Client: An arginine on a loop of my target, bacterial integration host factor subunit beta, lies just past a strand bearing a glutamate and exposed isoleucines. What does a binder need at such a site?

The target: MIEQKIGPRVTKKDIAIVINILLKEITRLLSEGKRIEIRGFGVFKTKRRNAKVARNPRTGNEIHIPARLVPVFKPSKILKQSVSKE

The starting minibinder: EVKAVKRFVKRTKKRVKKYEKHHPDEAMLVKAAVKTVETVIKKGLSPALLRIAKNVLKSAAHKVLGHQ

Predicted complex (target, then binder):
Amino acid sequence: MIEQKIGPRVTKKDIAIVINILLKEITRLLSEGKRIEIRGFGVFKTKRRNAKVARNPRTGNEIHIPARLVPVFKPSKILKQSVSKE
Amino acid sequence: EVKAVKRFVKRTKKRVKKYEKHHPDEAMLVKAAVKTVETVIKKGLSPALLRIAKNVLKSAAHKVLGHQ
């Protein structure tokens, strides 16, 4: 018989659901061109990649690679130092 | 419980709006947390999920906006 806890119980599954909603909102902000700075951790942002013309070496045909936005994470100095220890 | 969380969200949105004028990039974390709580409310998700989302918002607000 399990006597109980006051208030609602929280499971690992419940935490994961909320985290996924938060990640979706962060993704949406980035897709809107926003930057997200978290002090002591880093910056989430987008970066533009230039269009370029390349050549298929087998056929000789030109390949046009369009300009595009890509997501980028720029770690803070604190995070870089923590990771590079040992 | 939902009503108290809605009041906390409303108050936090006012604080974020003021903070965003000077620190727009740092305000975005709090704005994402606000939207997370609003999504949980809108979808009528469980009280456990609402409590987690509210605590996430409270932590983000404390980190970015400071002690109130």
């Amino acid at each position: 018989m399990i006597e109980q806890k006051i208030g609602p119980r929280v499971t690992k599954k419940d935490i994961a659901i909320v985290i996924n909603i938060l990640l979706k909102e962060i993704t949406r902000l980035l897709s809107e061109g926003k930057r997200i700075e978290i002090r002591g951790f880093g910056v989430f942002k987008t970066k533009r990649r230039n269009a370029k013309v390349a050549r298929n070496p087998r056929t000789g045909n030109e390949i046009h690679i369009p300009a595009r936005l890509v997501p980028v994470f720029k770690p803070s100095k604190i995070l870089k130092q923590s990771v590079s220890k040992e | 419980e939902v009503k108290a969380v809605k009041r906390f969200v409303k108050r936090t949105k006012k604080r974020v709006k003021k903070y965003e004028k000077h620190h727009p990039d740092e305000a975005m974390l709090v704005k994402a947390a606000v939207k997370t709580v609003e999504t949980v409310i809108k979808k009528g998700l469980s009280p456990a999920l609402l409590r987690i989302a509210k605590n996430v918002l409270k932590s983000a607000a404390h980190k970015v906006l400071g002690h109130q």

Consultant: That is Arg39, and the site runs from there across a largely hydrophobic helix face. Every structure and binding effect here is a computed prediction, not a measurement.

Client: Take the binder mutation D25A. Asp25 forms a salt bridge with target Arg35 and a backbone hydrogen bond with target Glu37.

Consultant: It is expected to hurt badly against the start, our running best. No reliable binding pose emerges, plausibly because alanine cannot keep the salt bridge.

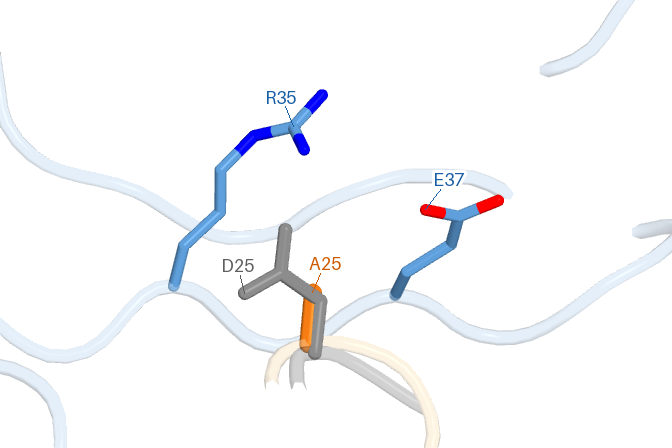
D25A, with the old side chain gray, the new one orange, and target Arg35 and Glu37 blue. Here and below, any dashes link polar atoms that lie close in one sampled model; the text counts only contacts that most of the models share.

Client: What about T36K? Binder Thr36 rests against target Ile21 and Leu22.

Consultant: Expect it to hurt greatly. The binder has no convincing placement, probably because lysine brings charge onto a hydrophobic patch.

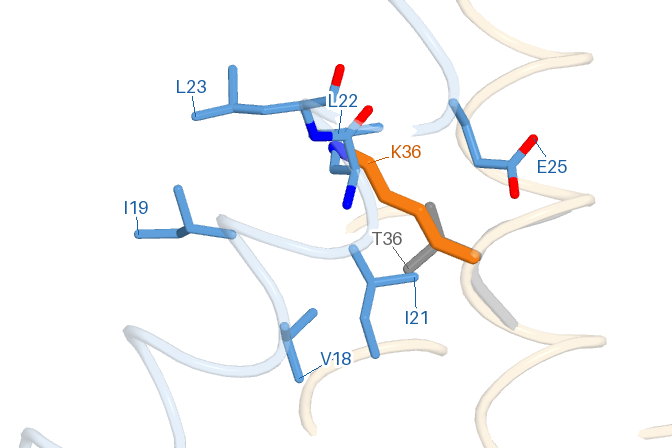
T36K overlaid on the earlier pose, near target Ile21, Leu22 and Glu25.

Client: And E26V? Binder Glu26 pairs with target Arg39 but also touches the target's like-charged Glu37.

Consultant: Valine is expected to hurt severely, leaving the complex uncertain. Removing the repulsion apparently cannot make up for losing a long, charged side chain.

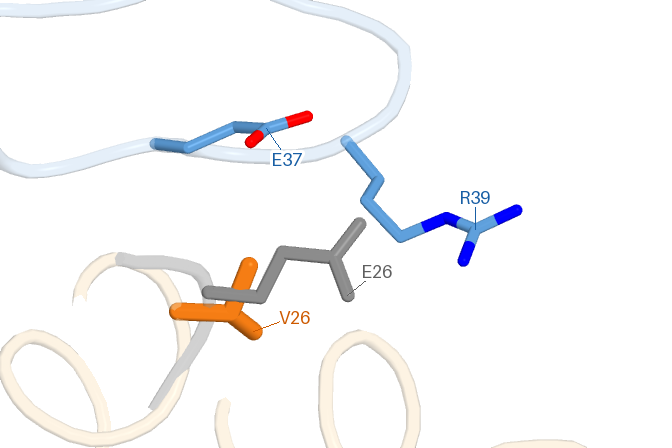
E26V beside target Glu37 and Arg39.

Client: E26H+T36I changes both that glutamate and the threonine facing target Ile21 and Leu22.

Consultant: Together they are expected to hurt a great deal. No dependable pose results, and neither mutation can be blamed individually.

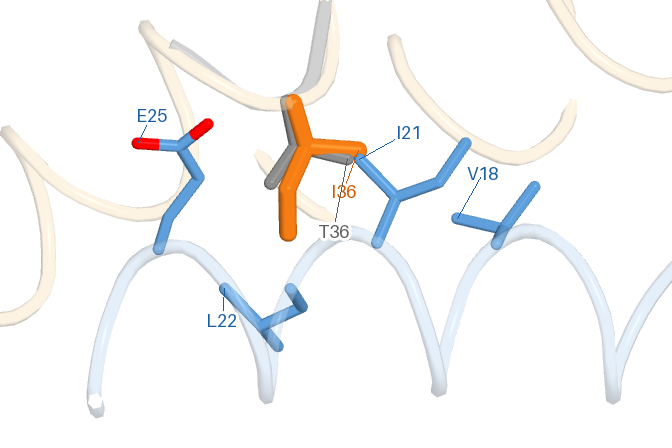
T36I superimposed on the earlier pose, near target Ile21 and Leu22.

Client: How does E26W fare, replacing the glutamate beside target Glu37 and Arg39?

Consultant: It too is expected to hurt heavily. The binder's position is unresolved, and a bulky neutral ring may suit these charged neighbours poorly.

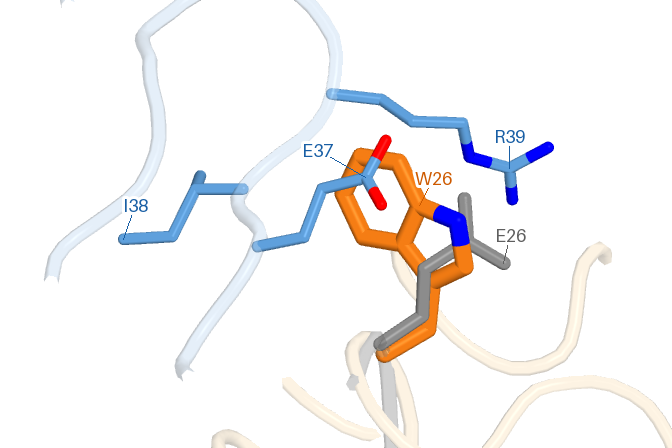
E26W placed on the earlier pose, with target Glu37, Ile38 and Arg39.

Client: A32R? Binder Ala32 only grazes target Leu22, Glu25, Ile26 and Leu29.

Consultant: Arginine is expected to hurt sharply. No clear arrangement is predicted, perhaps because the space over the target helix fits only something small.

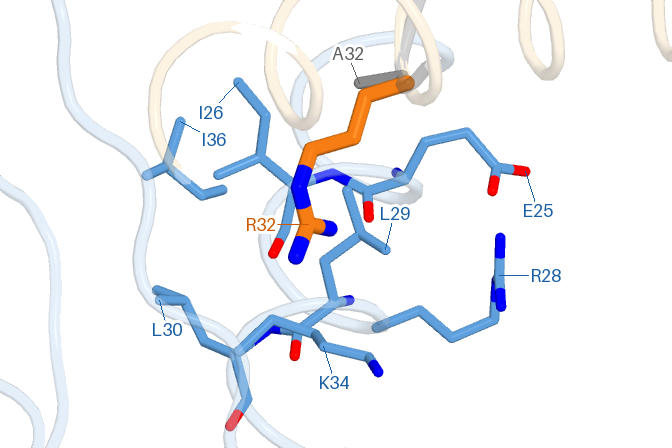
A32R overlaid on the earlier pose, among target Glu25, Ile26 and Leu29.

Client: K35L replaces the binder lysine lying against target Glu25.

Consultant: That is expected to hurt considerably, with no trustworthy complex. A positive charge probably matters beside that glutamate.

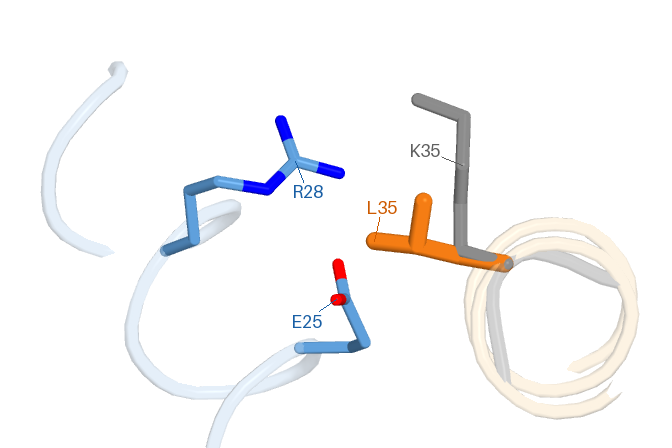
K35L set on the earlier pose, near target Glu25 and Arg28.

Client: What about K63F? Binder Lys63 hydrogen-bonds to the backbone of target Arg39.

Consultant: This is expected to help, and the design becomes the running best. Phe63 lies against target Ile38 and Arg39, with a backbone hydrogen bond to the latter. Elsewhere, binder Tyr19 gains a hydrogen bond to that arginine, and binder Ala32 settles against target Glu25. The ring likely covers nonpolar surface that lysine leaves open.

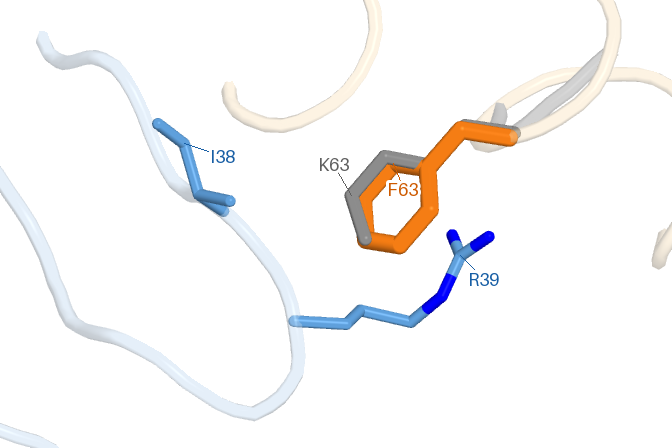
K63F beside target Ile38 and Arg39.

Client: Keeping Phe63, consider K35L+A48L. The lysine meets target Glu25, while the alanine brushes target Arg9, Val10 and Asp14.

Consultant: The pair is expected to hurt badly and yields no credible pose. K35L is already damaging alone, so this says little about Leu48.

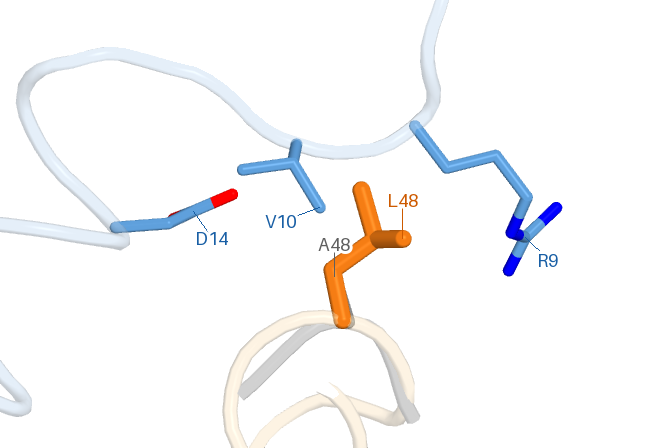
A48L superimposed on the earlier pose, near target Arg9, Val10 and Asp14.

Client: E26R reverses the binder charge touching target Glu37 and Arg39.

Consultant: Little change is expected, so Glu26 stays. Arg26 bridges to target Glu37 while sitting near like-charged Arg39, and the new contacts of binder Tyr19 and Ala32 disappear. Either charge finds a partner here, which may explain why arginine is tolerated while valine and tryptophan are not.

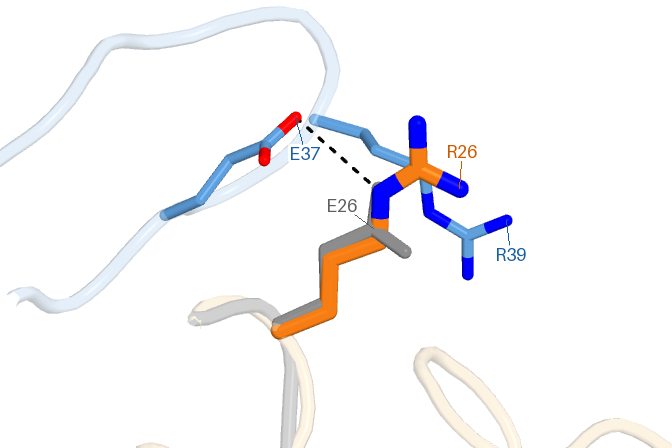
E26R with target Glu37 and Arg39.

Client: And A48S, at the alanine skimming target Arg9, Val10 and Asp14?

Consultant: It is expected to make no real difference and is not kept. Ser48 hydrogen-bonds to target Asp14, perhaps merely replacing bonds to water.

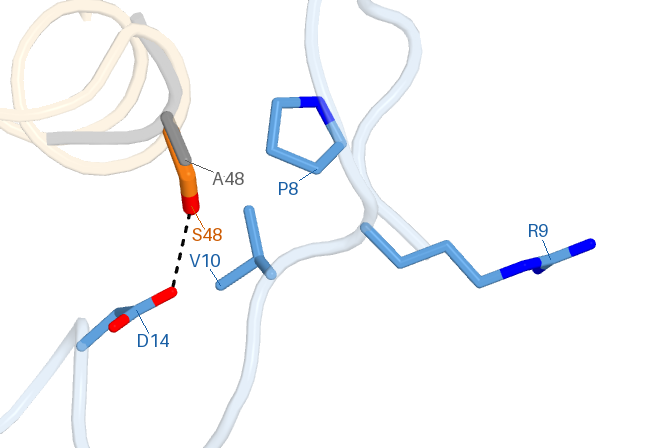
A48S near target Pro8, Arg9, Val10 and Asp14.

Client: D25E lengthens the binder acid that engages target Arg35 and the backbone of target Glu37.

Consultant: It is expected to hurt. Glu25 keeps the same contacts, so they don't explain the result, though binder Ala32 loses its packing against target Glu25. The extra length might shift the helix.

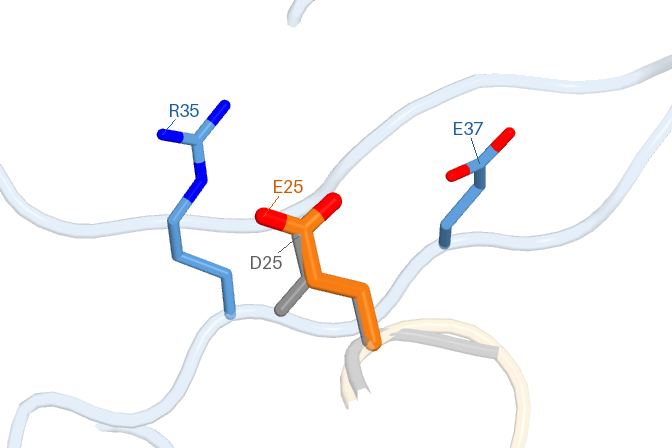
D25E beside target Arg35 and Glu37.

Client: I52V shortens a binder side chain touching target Val10, Asp14, Ile15 and Val18.

Consultant: Valine is expected to help, and joins Phe63 in the running best. It keeps the hydrophobic partners and no longer presses on Asp14, while target Val18 meets binder Ala53 instead of Leu49. The smaller residue may let the helix seat more comfortably.

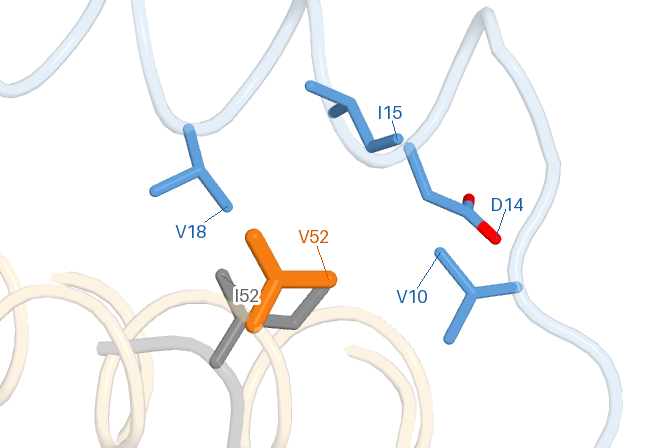
I52V among target Val10, Asp14, Ile15 and Val18.

Client: What of L49A+R51L? Binder Leu49 now touches target Asp14 and Ile17, and binder Arg51 leans on target Pro8 and hydrogen-bonds to its backbone.

Consultant: The combination is expected to help, so both carry forward. Ala49 makes only faint contact, and Leu51 stays against Pro8 without the hydrogen bond. Target Asp14 gains a hydrogen bond from binder Ser46 and packing from binder Ala48. Less bulk may allow a closer approach, but neither mutation can take the credit alone.

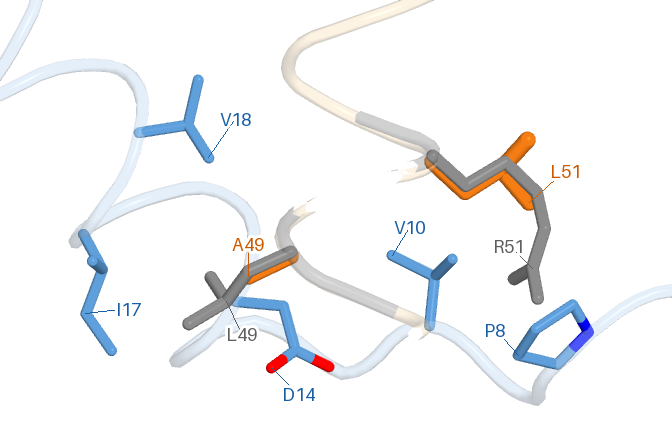
L49A+R51L with target Pro8, Asp14, Ile17 and Val18.

Client: S46M+V52D changes that serine bonded to target Asp14, plus the valine against target Val10, Ile15 and Val18.

Consultant: Expect this to hurt greatly, with no settled pose. Burying an acid among hydrophobic residues and losing the serine's bond are both plausible causes.

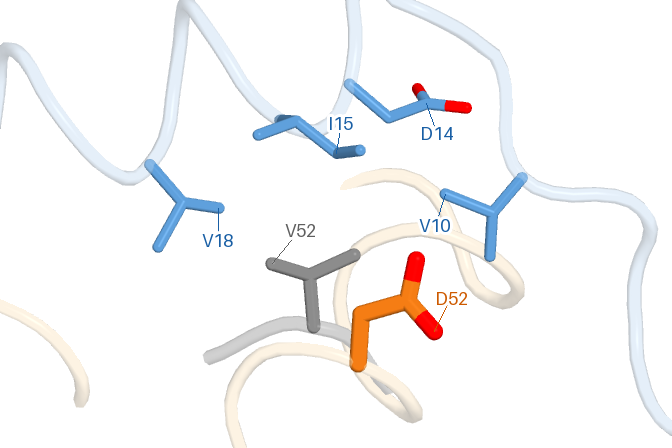
V52D overlaid on the earlier pose, among target Val10, Asp14, Ile15 and Val18.

Client: T36F+A48R? The threonine contacts target Ile21 and Leu22, and the alanine now sits against target Val10 and Asp14.

Consultant: This design is expected to hurt severely. Its binding geometry is uncertain, and either large side chain could be crowding the interface.

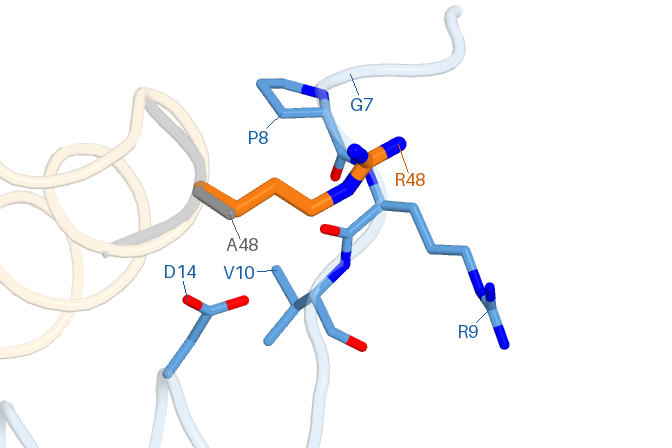
A48R placed on the earlier pose, near target Arg9, Val10 and Asp14.

Client: How about K35R, at the binder lysine against target Glu25?

Consultant: It is expected to neither help nor hurt, and lysine stays. The arginine retains that contact, reaches target Leu29 and forms a salt bridge with target Glu32. Keeping the charge seems to matter more than adding contacts.

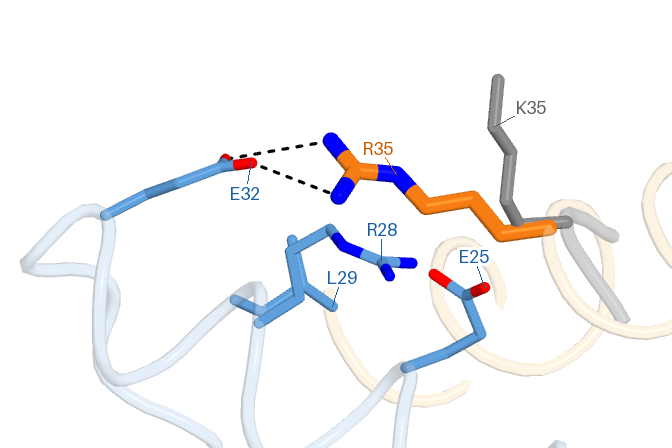
K35R beside target Glu25, Arg28, Leu29 and Glu32.

Client: And A32K, where the alanine lightly touches target Leu22, Glu25, Ile26 and Leu29?

Consultant: Lysine is expected to hurt heavily, leaving no reliable placement. As with arginine, a long charged side chain probably cannot fit this mostly nonpolar spot.

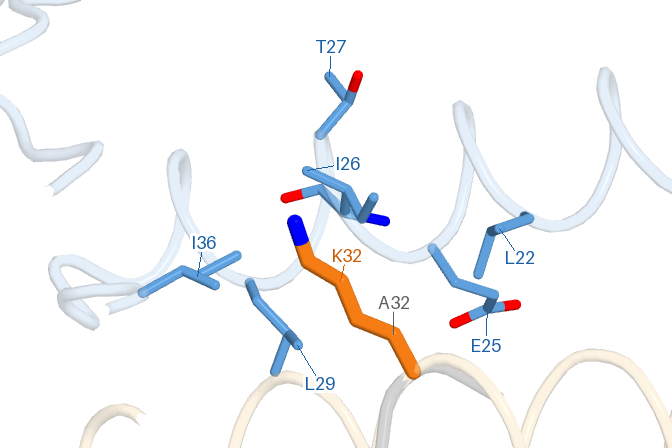
A32K set on the earlier pose, among target Leu22, Glu25, Ile26 and Leu29.

Client: Which design is best overall?

Consultant: The one carrying L49A+R51L+I52V+K63F. It is predicted to bind far better than the start, with a confidently modelled interface.

Its sequence: EVKAVKRFVKRTKKRVKKYEKHHPDEAMLVKAAVKTVETVIKKGLSPAALLVAKNVLKSAAHFVLGHQ

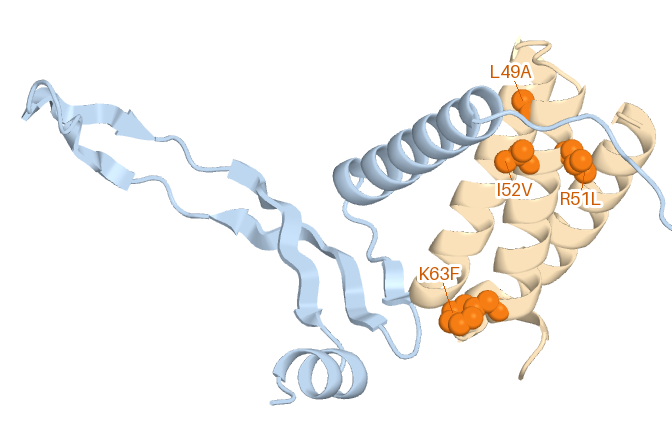
The whole final complex, with the target pale blue, the binder pale orange and side chains differing from the start as orange spheres.

Client: So what does this target want from a binder?

Consultant: The predictions favor charged residues around a closely fitted, largely nonpolar middle. On the binder, that means aspartate at 25 for target Arg35, a long charged residue at 26 for target Glu37 and Arg39, and a positive one at 35 for target Glu25.

For packing, they favor phenylalanine at 63 over target Ile38 and Arg39, and valine at 52 against target Val10, Ile15 and Val18. Binder Thr36 covers target Ile21 and Leu22, while binder Met28, never varied, covers target Leu29 and Ile36. Near target Pro8 and Asp14, binder Ala49 and Leu51 are favored as a pair, alongside Ser46 and a small residue at 48.

They argue against long charged side chains at binder positions 32 and 36, hydrophobic replacements at 25, 26 and 35, and, less certainly, an acid at 52 or bulk at 48.